# Refining a nanobody against an NPCBM/NEW2 domain protein

The target is an NPCBM/NEW2 domain-containing protein from Streptomyces, possibly just one domain of it. The site spans several strands and neighbouring loops.

Target sequence: MEDNDPWNYETGKARINAEDHLRTLLGNKGEASATWQLDRKYASFVTRLGVTDESATGDSVVFTIKVDDQPPREITMGPGQAPESVTVDLTGAFRVIFRVENARIGQTLGIGAWIDPVLTK

Starting nanobody: QVQLVESGGGLVQPGGSLRLSCVASGFTFSNYQMNWFRQAPGKEREFVAGVYGSRSTTYYADSVKGRFTVSRDDAKNTVYLQMNSLKPEDTGVYYCKRWDIDLDRYLWGQGTQVTVSS

Numbering is sequential along each chain, rather than by an antibody scheme. All structures and binding outcomes are computer predictions, not measurements. Each variant is compared with the parent, the best design so far, which stays in place unless a variant beats it.

## D104P

Problem: What does proline do at this CDR3 position?

Solution: Computed binding goes down. Asp104 hydrogen-bonds to the target's Ser33 and Thr35, whereas the variant has no reliable pose. Proline cannot make those bonds and may overconstrain the loop.

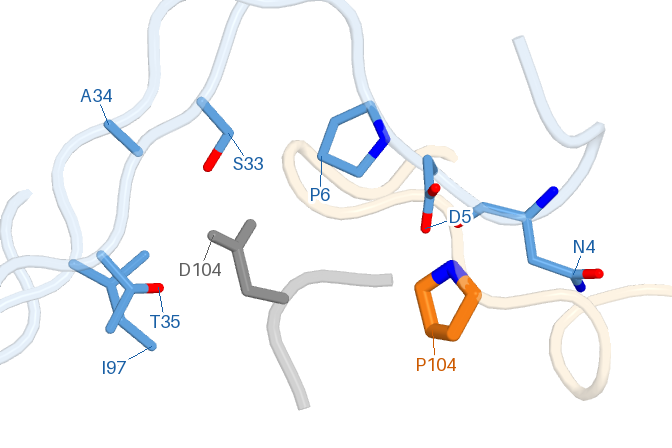
D104P near target Ser33 and Thr35, on the parent's pose, with the old side chain gray, the new orange and target residues blue. These views use one predicted model apiece and draw its polar contacts as dashes; the text follows the consensus of the predictions, so the two can differ.

## Y52D/W99K

Problem: Can charges replace aromatics in CDR2 and CDR3?

Solution: The predicted effect is negative. Tyr52 lies against target Val62, Glu101 and Ala103, and Trp99 against target Ile97 and Arg99. No convincing pose remains, perhaps because each new charge faces a like charge.

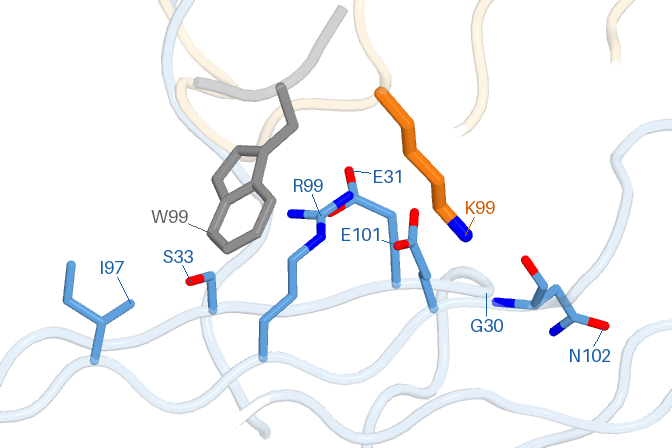
W99K on the parent's pose, near target Ile97 and Arg99.

## Y52I/R105N

Problem: How do isoleucine in CDR2 and asparagine in CDR3 fare?

Solution: They come out behind in the prediction, with docking uncertain. Tyr52's ring goes, as does Arg105's salt bridge to target Asp5; either loss could matter.

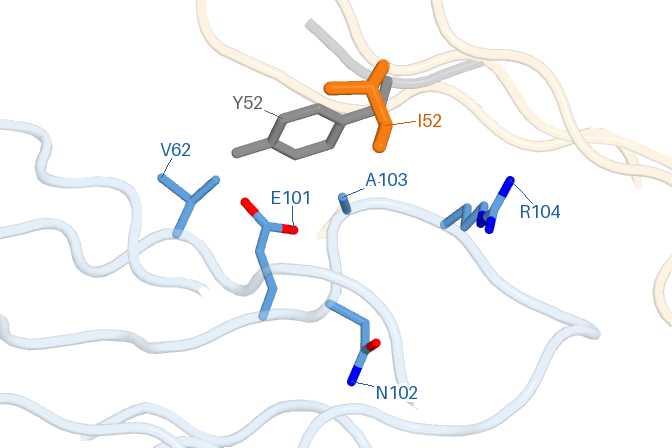
Y52I on the parent's pose, near target Val62, Glu101 and Ala103.

## W99Y

Problem: What follows from a smaller aromatic in CDR3?

Solution: Computed binding goes up, making this the parent. Tyr99 keeps tryptophan's contact with target Arg99 and trades Ile97 for Pro6. The binder's Ile101 leaves target Pro72 for Thr64 and Ile97, so the gain may lie in repacking the loop.

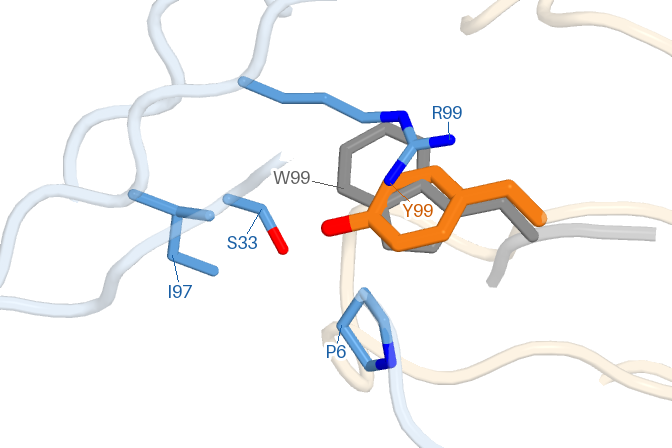
W99Y with target Pro6, Ile97 and Arg99.

## R105P

Problem: What about proline at position 105 of CDR3?

Solution: The predicted effect is strongly negative, and no dependable pose emerges. Proline gives up Arg105's salt bridge to target Asp5 and may also distort the backbone.

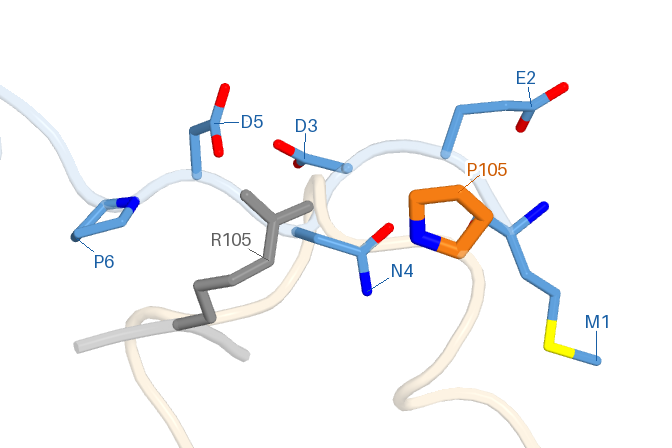
R105P on the parent's pose, near target Asp3 and Asp5.

## Y99D/I101R

Problem: Does CDR3 suit two more charges?

Solution: Computed binding falls sharply, with no credible pose. The parent's Tyr99 rests on target Pro6 and Arg99, and its Ile101 on Thr64, Lys66 and Ile97. These surfaces probably prefer nonpolar packing.

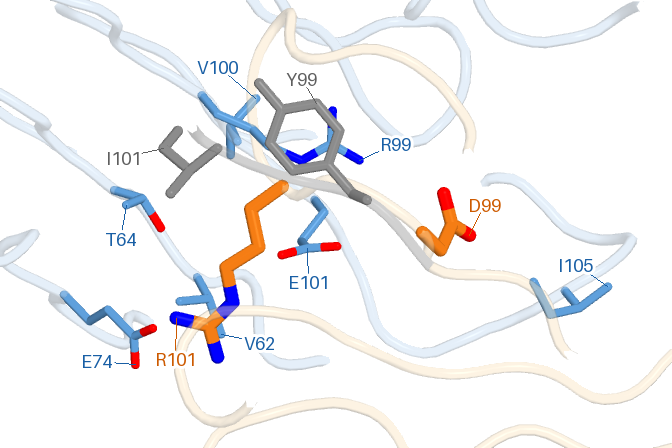
Y99D/I101R on the parent's pose, near target Thr64 and Arg99.

## Y32M/Y59N/I101G/Y106T

Problem: What happens when all three CDRs change?

Solution: The predicted effect is neutral, so the parent stays. In a different pose, Met32 and Asn59 lack steady contacts and Gly101 only grazes the target. Thr106 packs on target Glu31 without Tyr106's hydrogen bonds to Asn4, Glu31 and Arg99. These losses leave the tie unexplained.

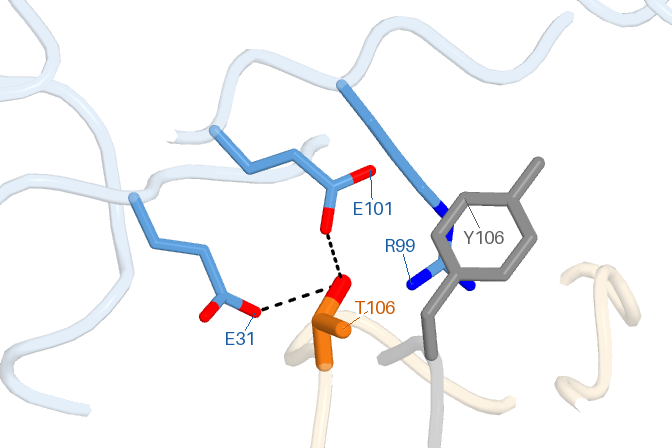
Y106T near target Glu31 and Arg99, with the parent laid onto the new pose.

## Q33R/Y52L

Problem: How does arginine in CDR1 combine with leucine in CDR2?

Solution: The pair comes out ahead in the prediction and is kept. Where the parent's Gln33 merely packs on target Glu101, Arg33 adds a salt bridge and hydrogen-bonds to the backbone of target Asn102 and Ala103. Leu52 lies on target Val62 and Glu74 instead of tyrosine's Asn102 and Ala103. The pose shifts, costing the binder's Asp104 its hydrogen bonds. Charge pairing plausibly helps, though neither mutation is tested alone.

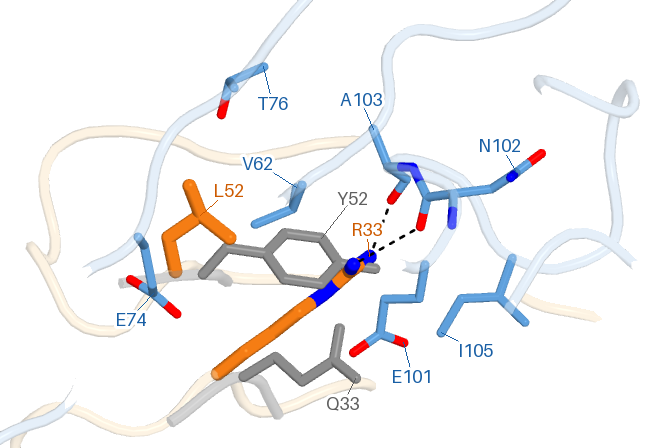
Q33R/Y52L near target Val62, Glu74 and Glu101, with the parent laid onto the new pose.

## Y99A

Problem: Is a methyl group enough at CDR3 position 99?

Solution: This variant comes out far behind in the prediction and finds no secure pose. Alanine presumably cannot replace tyrosine's packing on target Pro6 and Arg99, and it loses a hydrogen bond to target Ser33.

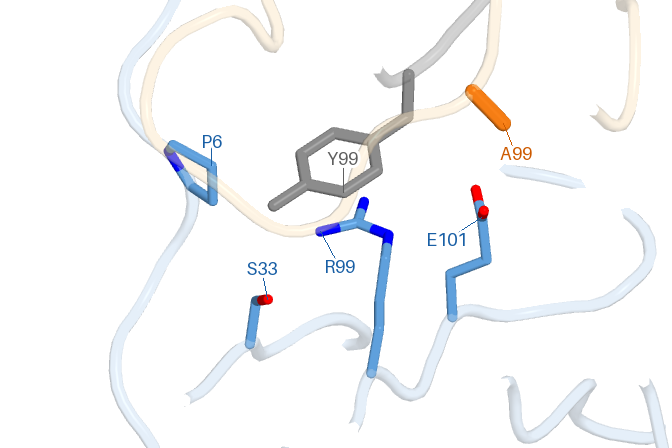
Y99A on the parent's pose, near target Pro6, Ser33 and Arg99.

## S54M/R105Q

Problem: What do methionine in CDR2 and glutamine in CDR3 bring?

Solution: Computed binding drops. Like serine, Met54 only brushes the target around Glu74, while Gln105 loses arginine's faint contact with target Asp3. The binder's Arg33 also loses its bond to target Asn102, which may contribute.

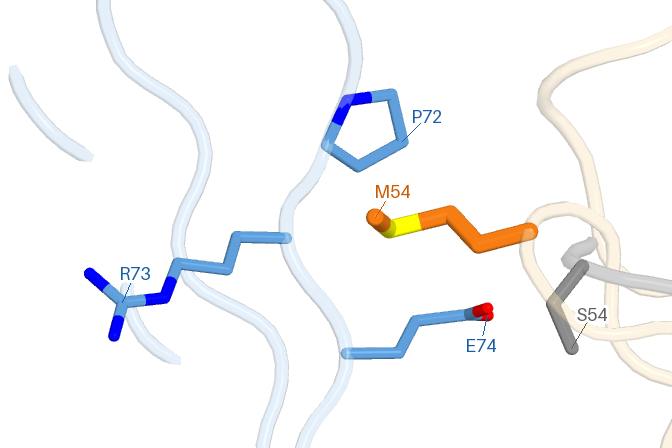
S54M with target Pro72, Arg73 and Glu74.

## N31G/D104S

Problem: What if side chains shrink in CDR1 and CDR3?

Solution: The predicted effect is positive, and both mutations carry forward. Asn31's packing on target Pro71 and Pro72 and Asp104's on Pro6 fade to light touches, while framework Trp108 gains target Asp3. Removing negative charge near the target's acidic N-terminus may help.

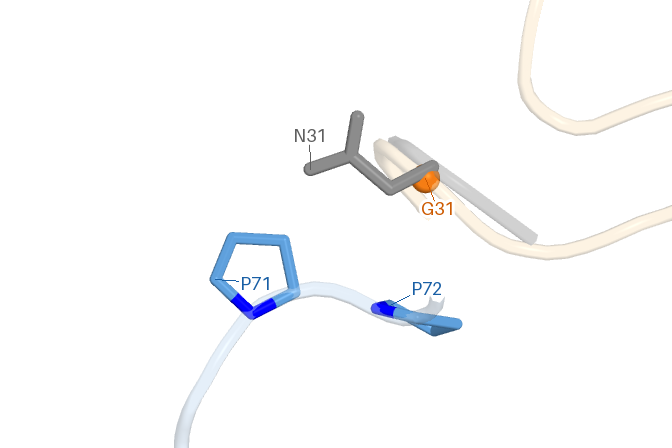
N31G with target Pro71 and Pro72.

## Y99W

Problem: How does tryptophan fare on returning to CDR3?

Solution: Computed binding holds level, and tyrosine stays. Trp99 retains target Arg99 but loses Pro6, while the binder's Ser54 gains a hydrogen bond to target Glu74. Tyrosine's earlier advantage seems to depend on its surroundings.

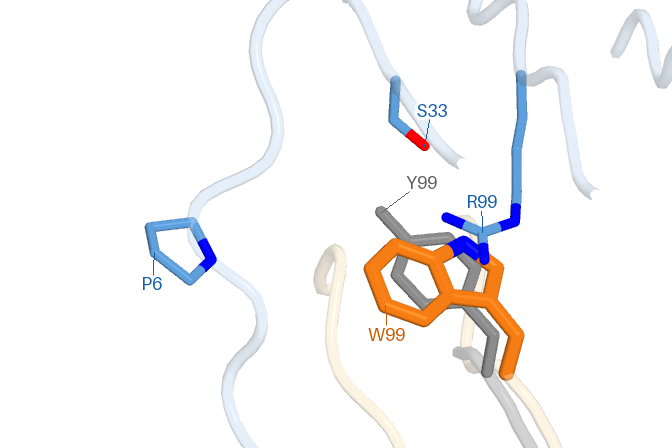
Y99W with target Pro6 and Arg99.

## G53N

Problem: What does adding a side chain here in CDR2 do?

Solution: Computed binding goes down steeply. Asn53 keeps glycine's backbone bond to target Glu74 and adds one to Pro72, but binder Leu52 loses target Glu74 and binder Arg33 loses its Asn102 bond. The loop may need glycine's small size or flexibility.

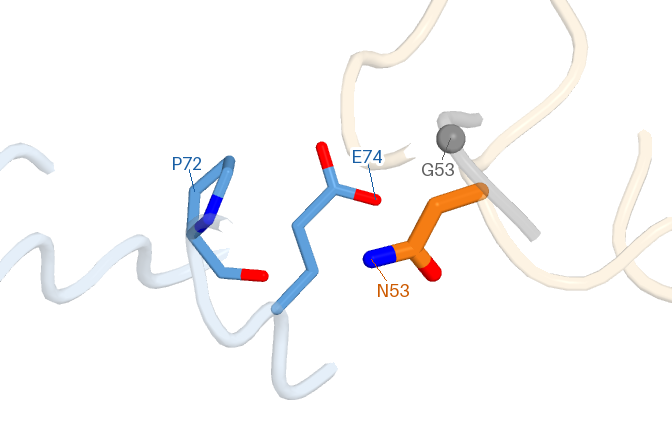
G53N with target Pro72 and Glu74.

## N35R/S54T

Problem: How do arginine in CDR1 and threonine in CDR2 perform?

Solution: The predicted effect is heavily negative, leaving no trustworthy pose. Asn35 and Ser54 only skim target Ile105 and Glu74, respectively, so crowding by a new side chain seems likelier than lost contacts.

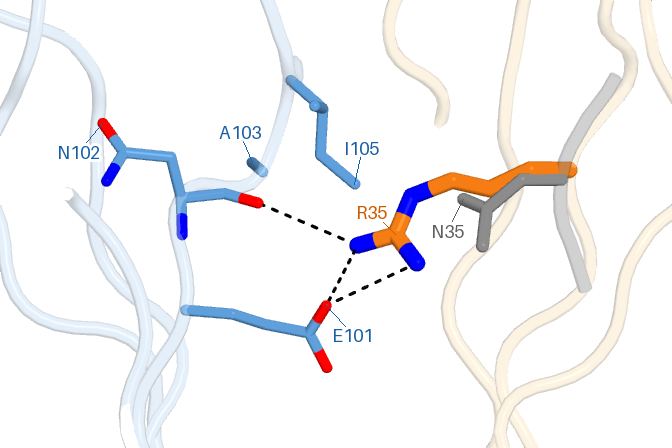
N35R near target Glu101 and Ile105.

## S30R/S54T/L103N/S104N

Problem: What comes of these four mutations across the CDRs?

Solution: Computed binding rises, giving a new parent. Thr54 packs on target Glu74 and hydrogen-bonds to it through backbone and side chain, and Asn104 settles onto target Pro6, both firmer than the serines' contacts. Positions 30 and 103 have no lasting contact before or after. No single mutation can take credit, but threonine's presence here points to N35R as the previous variant's problem.

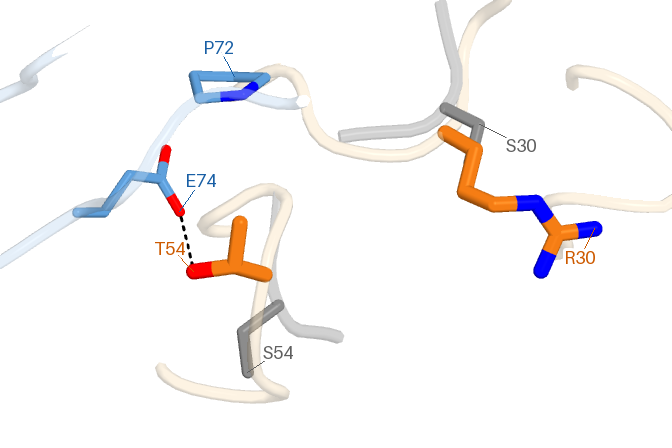
S30R/S54T with target Pro72 and Glu74.

## N104Y

Problem: What does an aromatic do at CDR3 position 104?

Solution: The prediction is essentially unchanged, so asparagine stays. Tyr104 trades packing on target Pro6 for hydrogen bonds to Thr35 and the Asp5 backbone, apparently an even exchange.

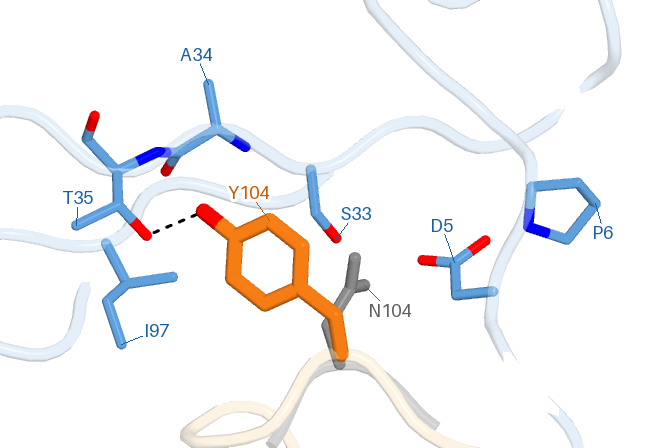
N104Y with target Asp5, Pro6 and Thr35.

## Y59F

Problem: What follows from removing this CDR2 hydroxyl?

Solution: The variant comes out ahead in the prediction and is kept. Phe59 still lies on target Val62 and Ala103 but loses the hydrogen bond to Thr76, while binder Arg33 gains packing on target Glu101. This patch may suit a purely nonpolar ring.

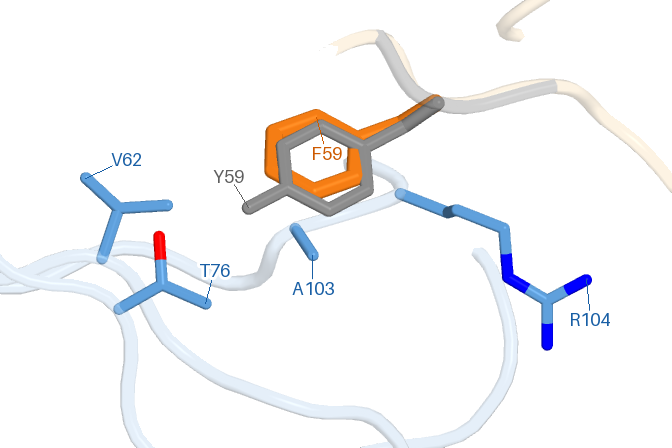
Y59F with target Val62, Thr76 and Ala103.

## The resulting design

The Y59F variant is the overall best, far ahead of the start in predicted binding, with a confidently modelled interface.

Final sequence: QVQLVESGGGLVQPGGSLRLSCVASGFTFRGYRMNWFRQAPGKEREFVAGVLGTRSTTFYADSVKGRFTVSRDDAKNTVYLQMNSLKPEDTGVYYCKRYDIDNNRYLWGQGTQVTVSS

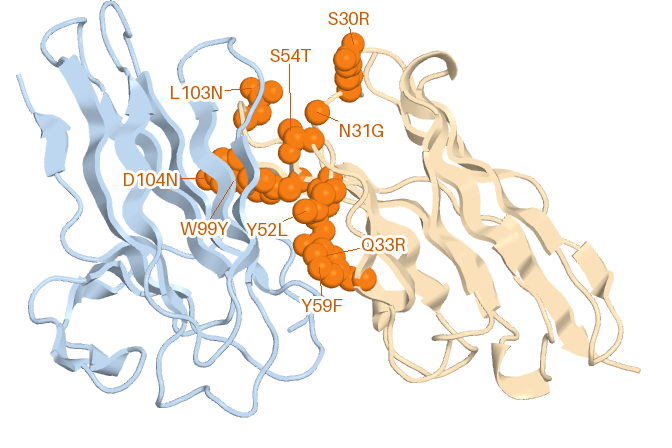
The final complex, with the target pale blue, the binder pale orange and side chains that differ from the start as orange spheres.

## What this target wants

The predictions favor an aromatic at binder position 99, tyrosine or tryptophan, against target Arg99. They also favor a design with Arg33 pairing with target Glu101, nonpolar Leu52 and Phe59 over target Val62, and Gly53 and Thr54 hydrogen-bonding to target Glu74.

Around these, the binder's Phe37 and Phe47 cover target Ile105, and its Ile101 lies on Thr64, Lys66 and Ile97. Binder Asp62 forms a salt bridge with target Arg104, and binder Asp102 with Lys66 and Arg95, although neither is tested by mutation.

The predictions argue against proline at binder positions 104 and 105, alanine at 99 and asparagine at 53. Charges at 52, 99 or 101 and arginine at 35 also look unfavorable, though only combinations test them. Extra hydrogen bonds alone do not ensure better computed binding.